Researcher: How does a binder grip a surface where exposed hydrophobic side chains lie among polar and charged groups that water already satisfies? That is the problem at this site on a MEKHLA domain-containing protein from Vibrio.

The target sequence, possibly one domain of the protein, is: MKNVDLNNPFFIEHGKIIAQNYKSYFGHDLCNTTHEHIIQDLWQAPFAILSHGNQSDPIFNFGNETALKLFEMDFEDLTKLPSKYSAEPMVQEERDHLLQRVSQHGYIDDYCGIRIASTGRRFKLKNAIVFNLVDNNQQYYGQAAILKEWTYL

The starting minibinder, 76 residues long, is: SQREIYKEIGKILEGKPEDFYKRVKGKVKSLEEFEKAKKKEIEEIFKENPELKKYQGHIMPIFHLYQQLFIEDLEQ

Modelled complex:
């Protein structure tokens, strides 16, 4: 194992929660869901997957291999990072759009915010997906992001 | 579906989360004060709208988003 133990029960359940919530919002599977170890599929996905927990000042709790490469961090460092430090402040129109989409729908699928890798390298997301997560008891679990396209600045 | 749940929540809450944020962000001076005001607001929402209690997990992140914005503004 390079940076994370994918056999850890937390990550096995974490992968299921992300996939279940994704399907509930978008009506199709994020990856092949016939696999009992869906976290392995998420880890190897060609797109970046990040999530944070339900804390008041949330800290990342997962980033797949693609996300680690994009943010130029190892897993241990990523999972100590408050999510707010990975982003530049939004302009008001983007902030209003984010608030409207997430409060009304629980997700946004056209997020174009600017993110910052650990090296200071800046990149702008194109149509990133951000969605709220509930656990199997319908309690707030955190938030996940899916990043498929970006432009270095 | 999650989309239908958020539509139902939106019909009842309307603009209350944004109104709460605007009312509070100029009055409180710390994250602790913001969290206390947020807890009180959510409790009143559930008291006035008991049917929303089953959606606590969907409502909490709406207010969490405004709290994150408050934290960012406070740290600037």
């Amino acid at each position: 194992m390079k940076n994370v133990d994918l056999n850890n029960p937390f990550f096995i359940e974490h992968g299921k929660i992300i996939a279940q919530n994704y399907k509930s919002y978008f009506g199709h599977d994020l990856c092949n869901t016939t696999h009992e170890h869906i976290i392995q599929d998420l880890w190897q996905a060609p797109f970046a997957i990040l999530s944070h927990g339900n804390q008041s000042d949330p800290i990342f709790n997962f980033g797949n291999e693609t996300a680690l490469k994009l943010f130029e961090m190892d897993f241990e460092d990523l999972t100590k990072l408050p999510s707010k430090y990975s982003a530049e402040p939004m302009v008001q129109e983007e902030r209003d759009h984010l608030l409207q989409r997430v409060s009304q729908h629980g997700y946004i699928d056209d997020y174009c915010g600017i993110r910052i890798a650990s090296t200071g390298r800046r990149f702008k997301l194109k149509n990133a997906i951000v969605f709220n997560l509930v656990d199997n008891n319908q309690q707030y679990y955190g938030q996940a992001a899916i990043l498929k396209e970006w432009t270095y600045l | 579906s999650q989309r239908e749940i958020y539509k139902e929540i939106g019909k009842i809450l309307e603009g209350k989360p944004e109104d709460f944020y605007k009312r509070v962000k100029g009055k409180v001076k710390s994250l602790e004060e913001f969290e206390k005001a947020k807890k009180k607001e959510i409790e009143e929402i559930f008291k006035e709208n008991p049917e929303l209690k089953k959606y606590q997990g969907h409502i909490m992140p709406i207010f969490h988003l405004y709290q994150q914005l408050f934290i960012e503004d406070l740290e600037q």

Modeller: It has to cover the hydrophobic patches while compensating polar groups for the water they lose. This binder approaches mainly with helices 1 and 4. Every structure and binding effect here is a computer prediction, not a measurement. Each candidate is made from the best design so far and compared with it.

Researcher: What does L31A do, in binder helix 3?

Modeller: It is favored by the calculation and carried forward. Neither leucine nor the smaller alanine stays in contact with the target, and binder E35 loses its hydrogen bond to target S56, so the contacts don't explain the gain.

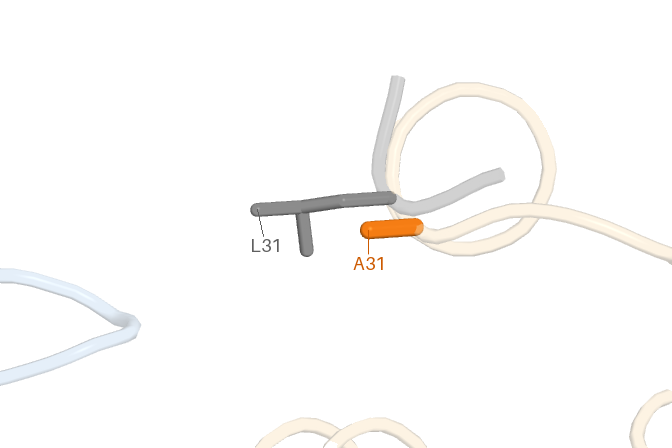
L31A is shown with the old side chain gray and the new one orange; target residues, blue in close-ups, are too distant to appear here. Only one of the repeated predictions is pictured each time, with dashes for its possible hydrogen bonds; the discussion ignores those that don't recur across predictions.

Researcher: And G10N, in helix 1?

Modeller: The calculation is indifferent, so glycine stays. Glycine has no lasting contact, whereas asparagine hydrogen-bonds to the backbone of target S103 and Q104. Those bonds may only repay the cost of displacing water.

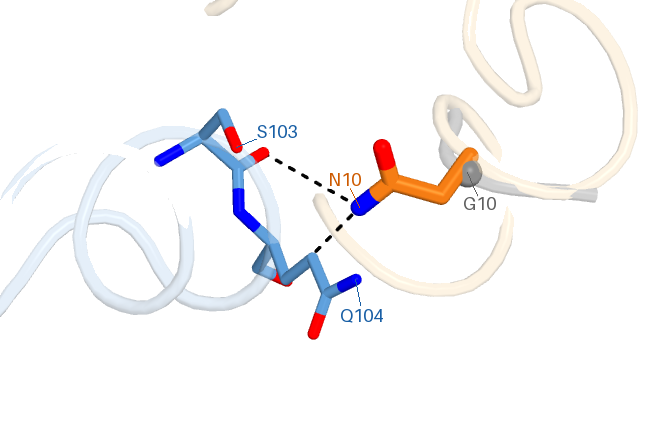
G10N is shown beside target S103 and Q104.

Researcher: How does P61G fare, in helix 4?

Modeller: It comes out about level and isn't kept. Proline rests against target N132 and Y140, which glycine hardly reaches. Meanwhile binder Y6 switches its hydrogen bond from target N132 to Y25, binder M60 meets target Y140, and binder H64 bonds to the backbone of target Q55. These adjustments may offset the missing ring.

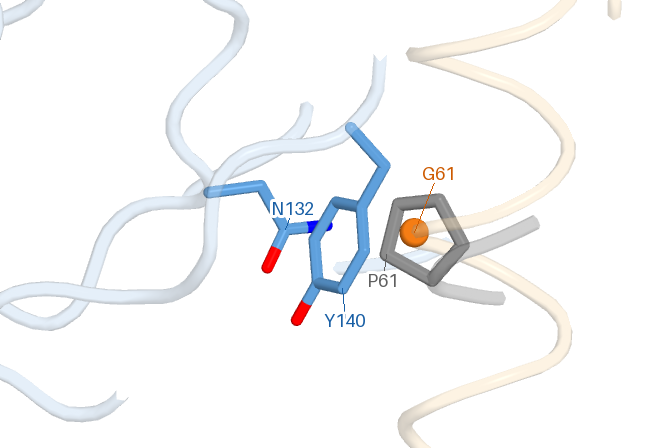
P61G is shown with target N132 and Y140.

Researcher: What about L65R, a turn further along?

Modeller: The calculation disfavors it. Leucine lies against target L99 and V102. Arginine keeps the L99 contact and hydrogen-bonds to target Q143, but leaves V102. A charged group seems a poor exchange for covering this hydrophobic pair.

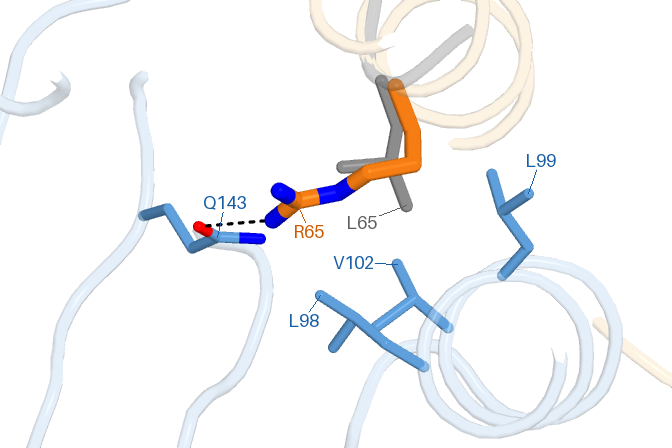
L65R appears among target L98, L99, V102 and Q143.

Researcher: And the uncharged L65Q?

Modeller: That is disfavored too, so leucine stays. Glutamine also touches target L99 and gives up V102. Its hydrogen bond to target N132, and a new one from binder H64 to the backbone of target N54, don't compensate. Since both replacements lose V102, I infer that hydrophobic coverage matters here, beyond any question of charge.

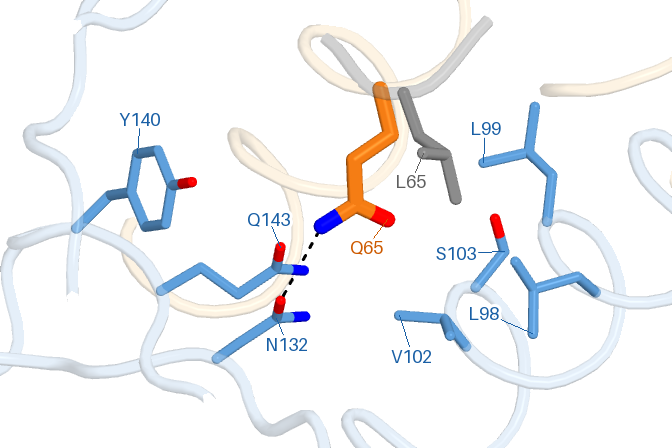
L65Q is shown with target residues including L99, V102 and N132.

Researcher: What happens with Y6W, in helix 1?

Modeller: It is strongly disfavored by the calculation. Tyrosine nestles against target Y25, Q104, H105 and G106 and hydrogen-bonds to target N132. Tryptophan keeps that packing, adds target S103 and bonds to Y25 instead. Elsewhere, binder Q2, P61 and Q68 lose contacts with target N21, N132 and P58, respectively. The larger ring may shift how the binder sits.

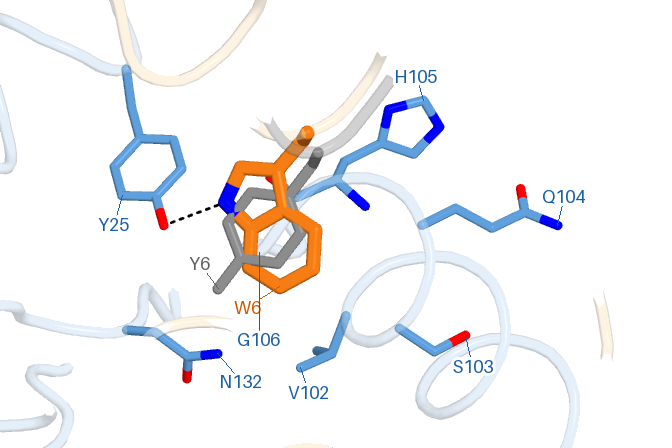
Y6W is shown with target Y25, N132 and the stretch from V102 to G106.

Researcher: And Q2M, near the start of that helix?

Modeller: The calculation favors this change, and it joins L31A in the best design so far. Methionine lies against target S24 and Y25 as glutamine does, without the hydrogen bonds to target N21 and S24. A flexible nonpolar chain plausibly suits the aromatic Y25.

The benefit could also be indirect. Binder Y6 gains a hydrogen bond to target Y25, and binder E35 and K38 bond to target S56, although binder R3 loses contacts with target Y25 and Y107.

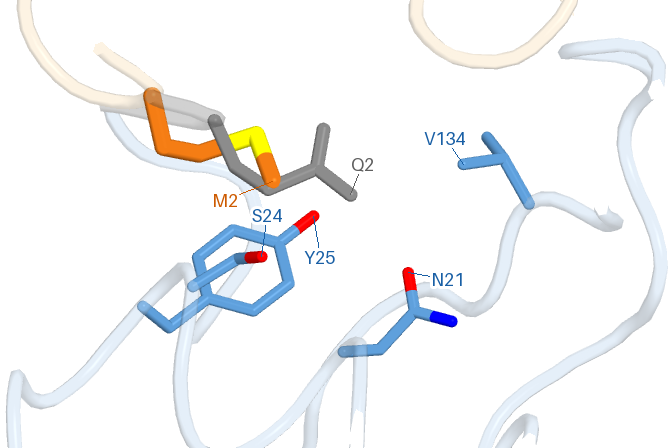
Q2M is shown beside target N21, S24, Y25 and V134.

Researcher: On that design, what does Q67D do in helix 4?

Modeller: It is disfavored. Glutamine touches and hydrogen-bonds to target S56, while the shorter aspartate only grazes it. Binder K38 and H64 also lose S56, and binder M60 leaves target Y140. A contact between binder Q56 and target Q139 and a salt bridge between binder E72 and target R95 don't make up for it. Negative charge near target D57 may contribute.

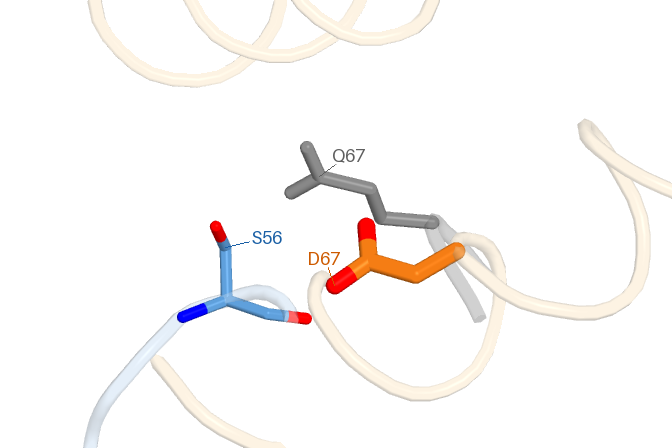
Q67D is shown next to target S56.

Researcher: How does G10N fare now that the binder carries M2?

Modeller: Again the calculation has no clear preference, and glycine remains. Where glycine makes no stable contact, asparagine leans on target Q104 and hydrogen-bonds to its backbone and side chain. Extra contacts need not strengthen predicted binding.

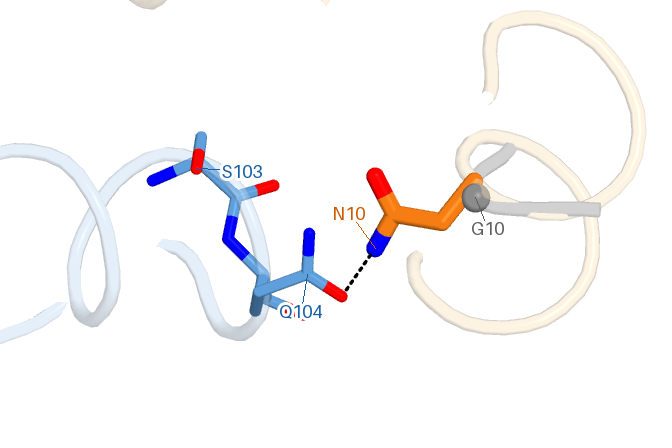
G10N appears with target S103 and Q104.

Researcher: What about Q68H, in helix 4?

Modeller: It is neither favored nor disfavored, and isn't adopted. Glutamine sits against target P58, histidine against target K84, and the backbone of binder L69 gains a hydrogen bond to target R95. It looks like an even trade.

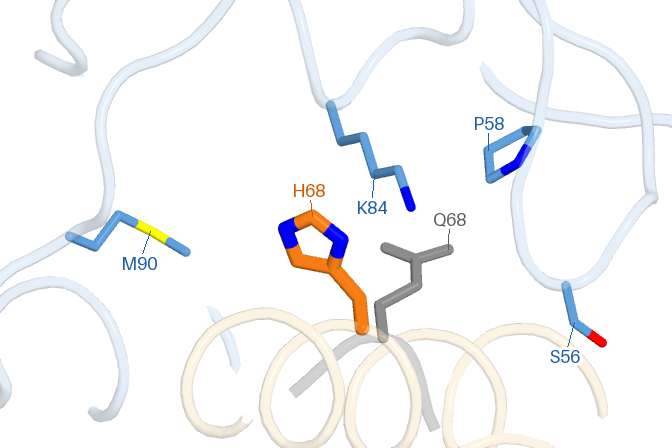
Q68H is shown among target S56, P58, K84 and M90.

Researcher: And M2F, back in helix 1?

Modeller: The two come out about equal, so methionine stays. Phenylalanine extends the packing from target S24 and Y25 to N21 and V134, and its backbone bonds to that of S24. But binder Y6 loses its packing against target Y25 and its hydrogen bonds to Y25 and N132. The gain at one position may be paid for at the other.

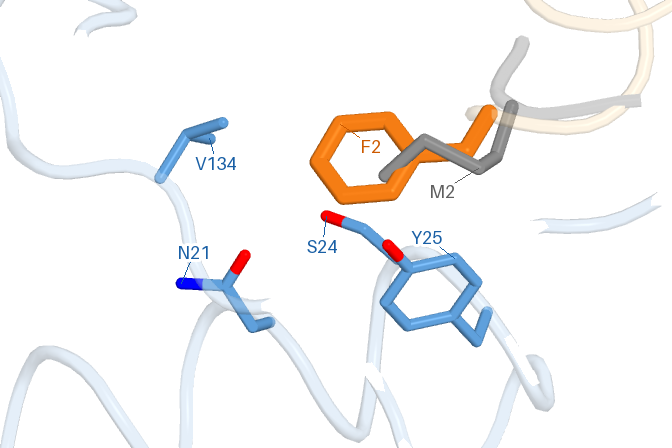
M2F is shown with target N21, S24, Y25 and V134.

Researcher: What does Y6T do?

Modeller: The calculation disfavors it heavily. Threonine touches only target H105, bonding to its backbone, whereas tyrosine spans from target Y25 to Q104, H105, G106 and N132. Binder R3 regains contacts with target Y25 and Y107, to no apparent rescue. Threonine is probably too short to fill this space.

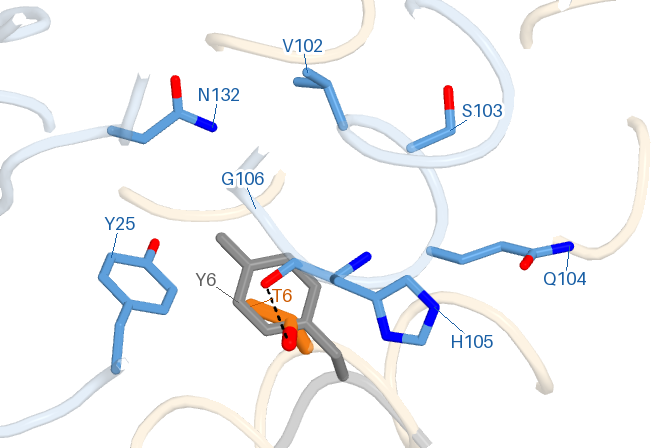
Y6T is shown with target residues including Y25, H105 and N132.

Researcher: And Q67A, in helix 4?

Modeller: It makes little difference to the calculation, and glutamine is retained. Alanine gives up the hydrogen bond and nearly all contact with target S56, while binder Q68 bonds to the S56 backbone. So glutamine's bond appears replaceable, and the Q67D penalty more likely reflects aspartate's charge or the rearrangement around it.

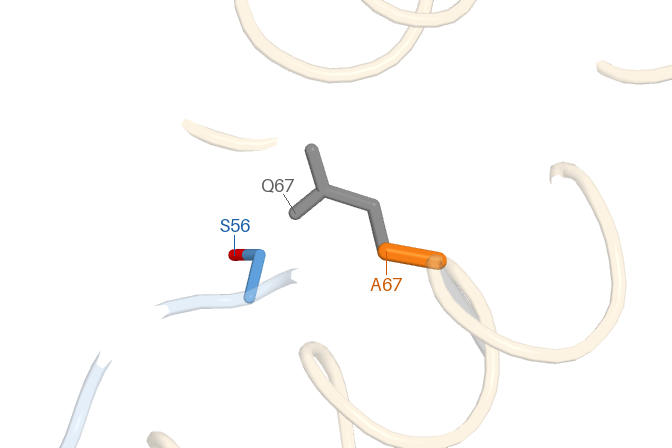
Q67A is shown beside target S56.

Researcher: How does Y6W fare alongside binder M2?

Modeller: It is again disfavored by a wide margin. Tryptophan keeps tyrosine's packing partners and the bond to target Y25, adds target S103 and loses the bond to target N132. In helix 4, binder M60, H64 and L69 come away from target Y140, S56 and L99, respectively. Distant losses in both tryptophan candidates suggest that the ring unsettles the wider interface.

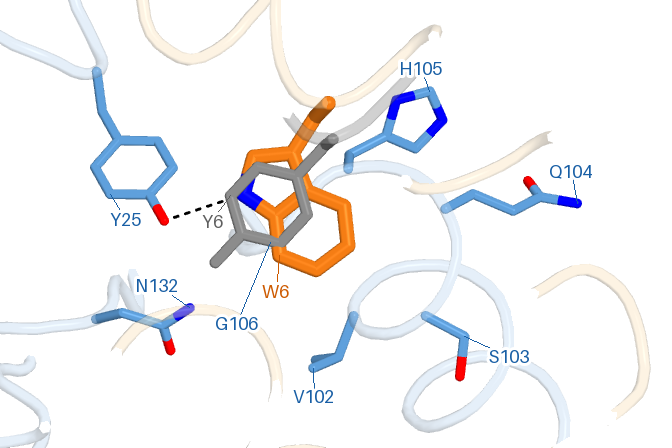
Y6W appears among target residues including Y25, S103, H105 and N132.

Researcher: What about Y66D, in helix 4?

Modeller: That candidate is strongly disfavored. Tyrosine covers target L99, aspartate scarcely reaches it, and binder L69 loses L99 as well. The likely cost is uncovering a hydrophobic side chain and placing a charge near it. Aspartate is also a poor helix former, and this change can't separate those effects.

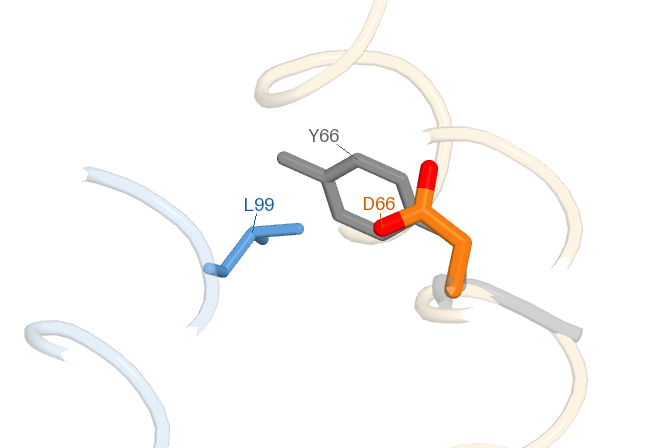
Y66D is shown next to target L99.

Researcher: And D73N, toward the end of that helix?

Modeller: The calculation treats it as neutral, so aspartate stays. The salt bridge to target R95 disappears, and asparagine finds no lasting partner. Binder K38 also loses target S56, and binder L69 loses target L99. The bridge may be worth little because water stabilizes the separated charges well.

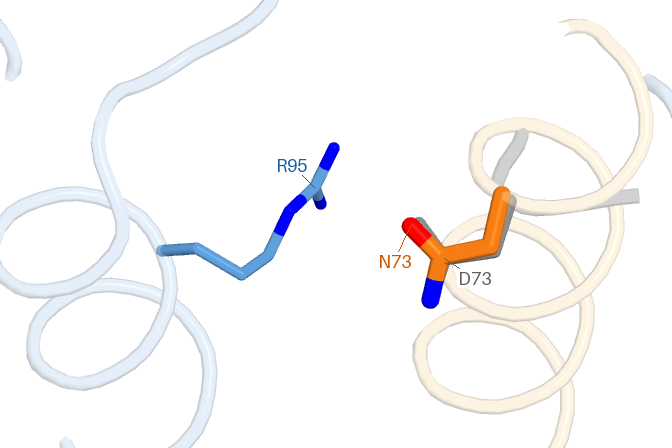
D73N is shown with target R95.

Researcher: What does I62T do, earlier in helix 4?

Modeller: It leaves the prediction about where it is and isn't carried forward. Isoleucine and threonine both rest on target S103. That small polar residue seems to accept either branched side chain.

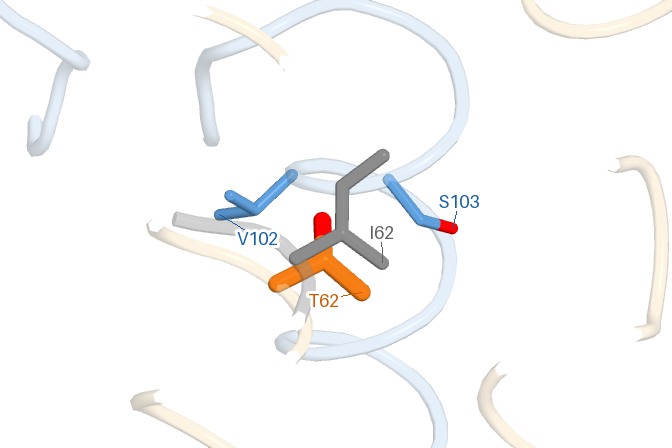
I62T is shown beside target V102 and S103.

Researcher: And H64N, nearby?

Modeller: Neither version is clearly favored, so histidine remains. It contacts target S56 and Y140 and hydrogen-bonds to the backbone of target N54, while asparagine keeps only S56. The contacts don't show why those losses cost so little.

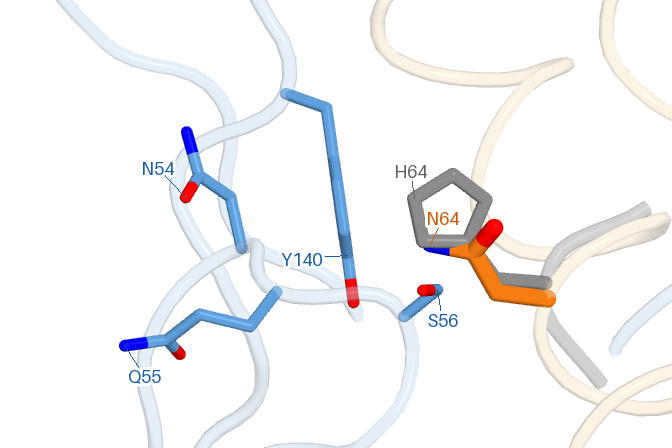
H64N appears with target N54, Q55, S56 and Y140.

Researcher: How about Q56E, also in binder helix 4?

Modeller: The calculation finds a near tie, and glutamine stays. Its hydrogen bond to target Q139 dwindles to a glancing contact with glutamate, and binder M60 leaves target Y140. Neither interaction seems decisive.

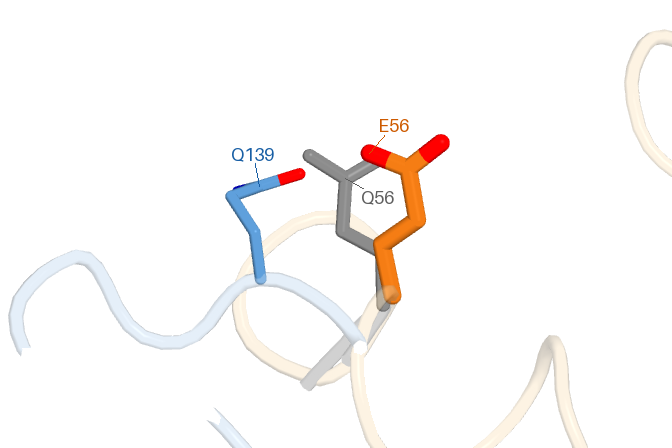
Q56E is shown next to target Q139.

Researcher: Which design is best overall?

Modeller: The one carrying L31A and Q2M. The calculation strongly favors it over the start, and its interface is predicted with confidence.

Its sequence is: SMREIYKEIGKILEGKPEDFYKRVKGKVKSAEEFEKAKKKEIEEIFKENPELKKYQGHIMPIFHLYQQLFIEDLEQ

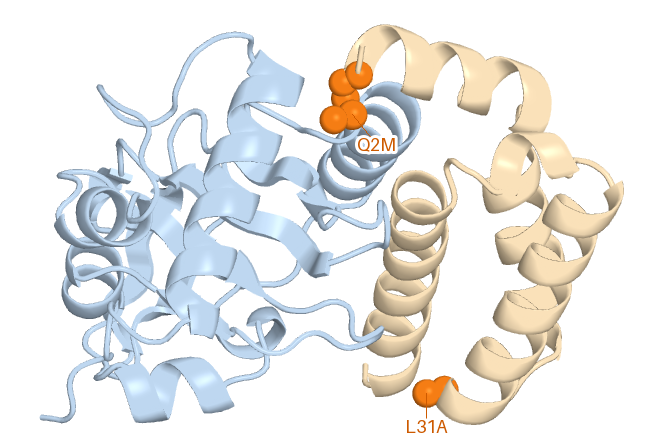
The whole complex shows the target in pale blue and the binder in pale orange, with the side chains from L31A and Q2M as orange spheres.

Researcher: So what does this target want from a binder?

Modeller: The predictions favor well-fitted aromatic and nonpolar side chains in two areas. On binder helix 1, they favor tyrosine at position 6, between target Y25 and the stretch from Q104 to G106. Its shape probably matters more than its bond to target N132, which other candidates lose without penalty. Position 2 favors a nonpolar residue against target S24 and Y25, with methionine and phenylalanine about equal. On helix 4, the predictions favor leucine at 65 over target L99 and V102, and tyrosine at 66 against L99. Away from the interface, alanine is favored at binder position 31, for reasons the contacts don't reveal.

Binder positions 10, 56, 61, 62, 64, 68 and 73 tolerate the changes tried, and position 67 accepts alanine, so individual polar contacts seem to count for little. What the predictions advise against is tryptophan or threonine at 6, polar or charged replacements at 65, and aspartate at 66 or 67.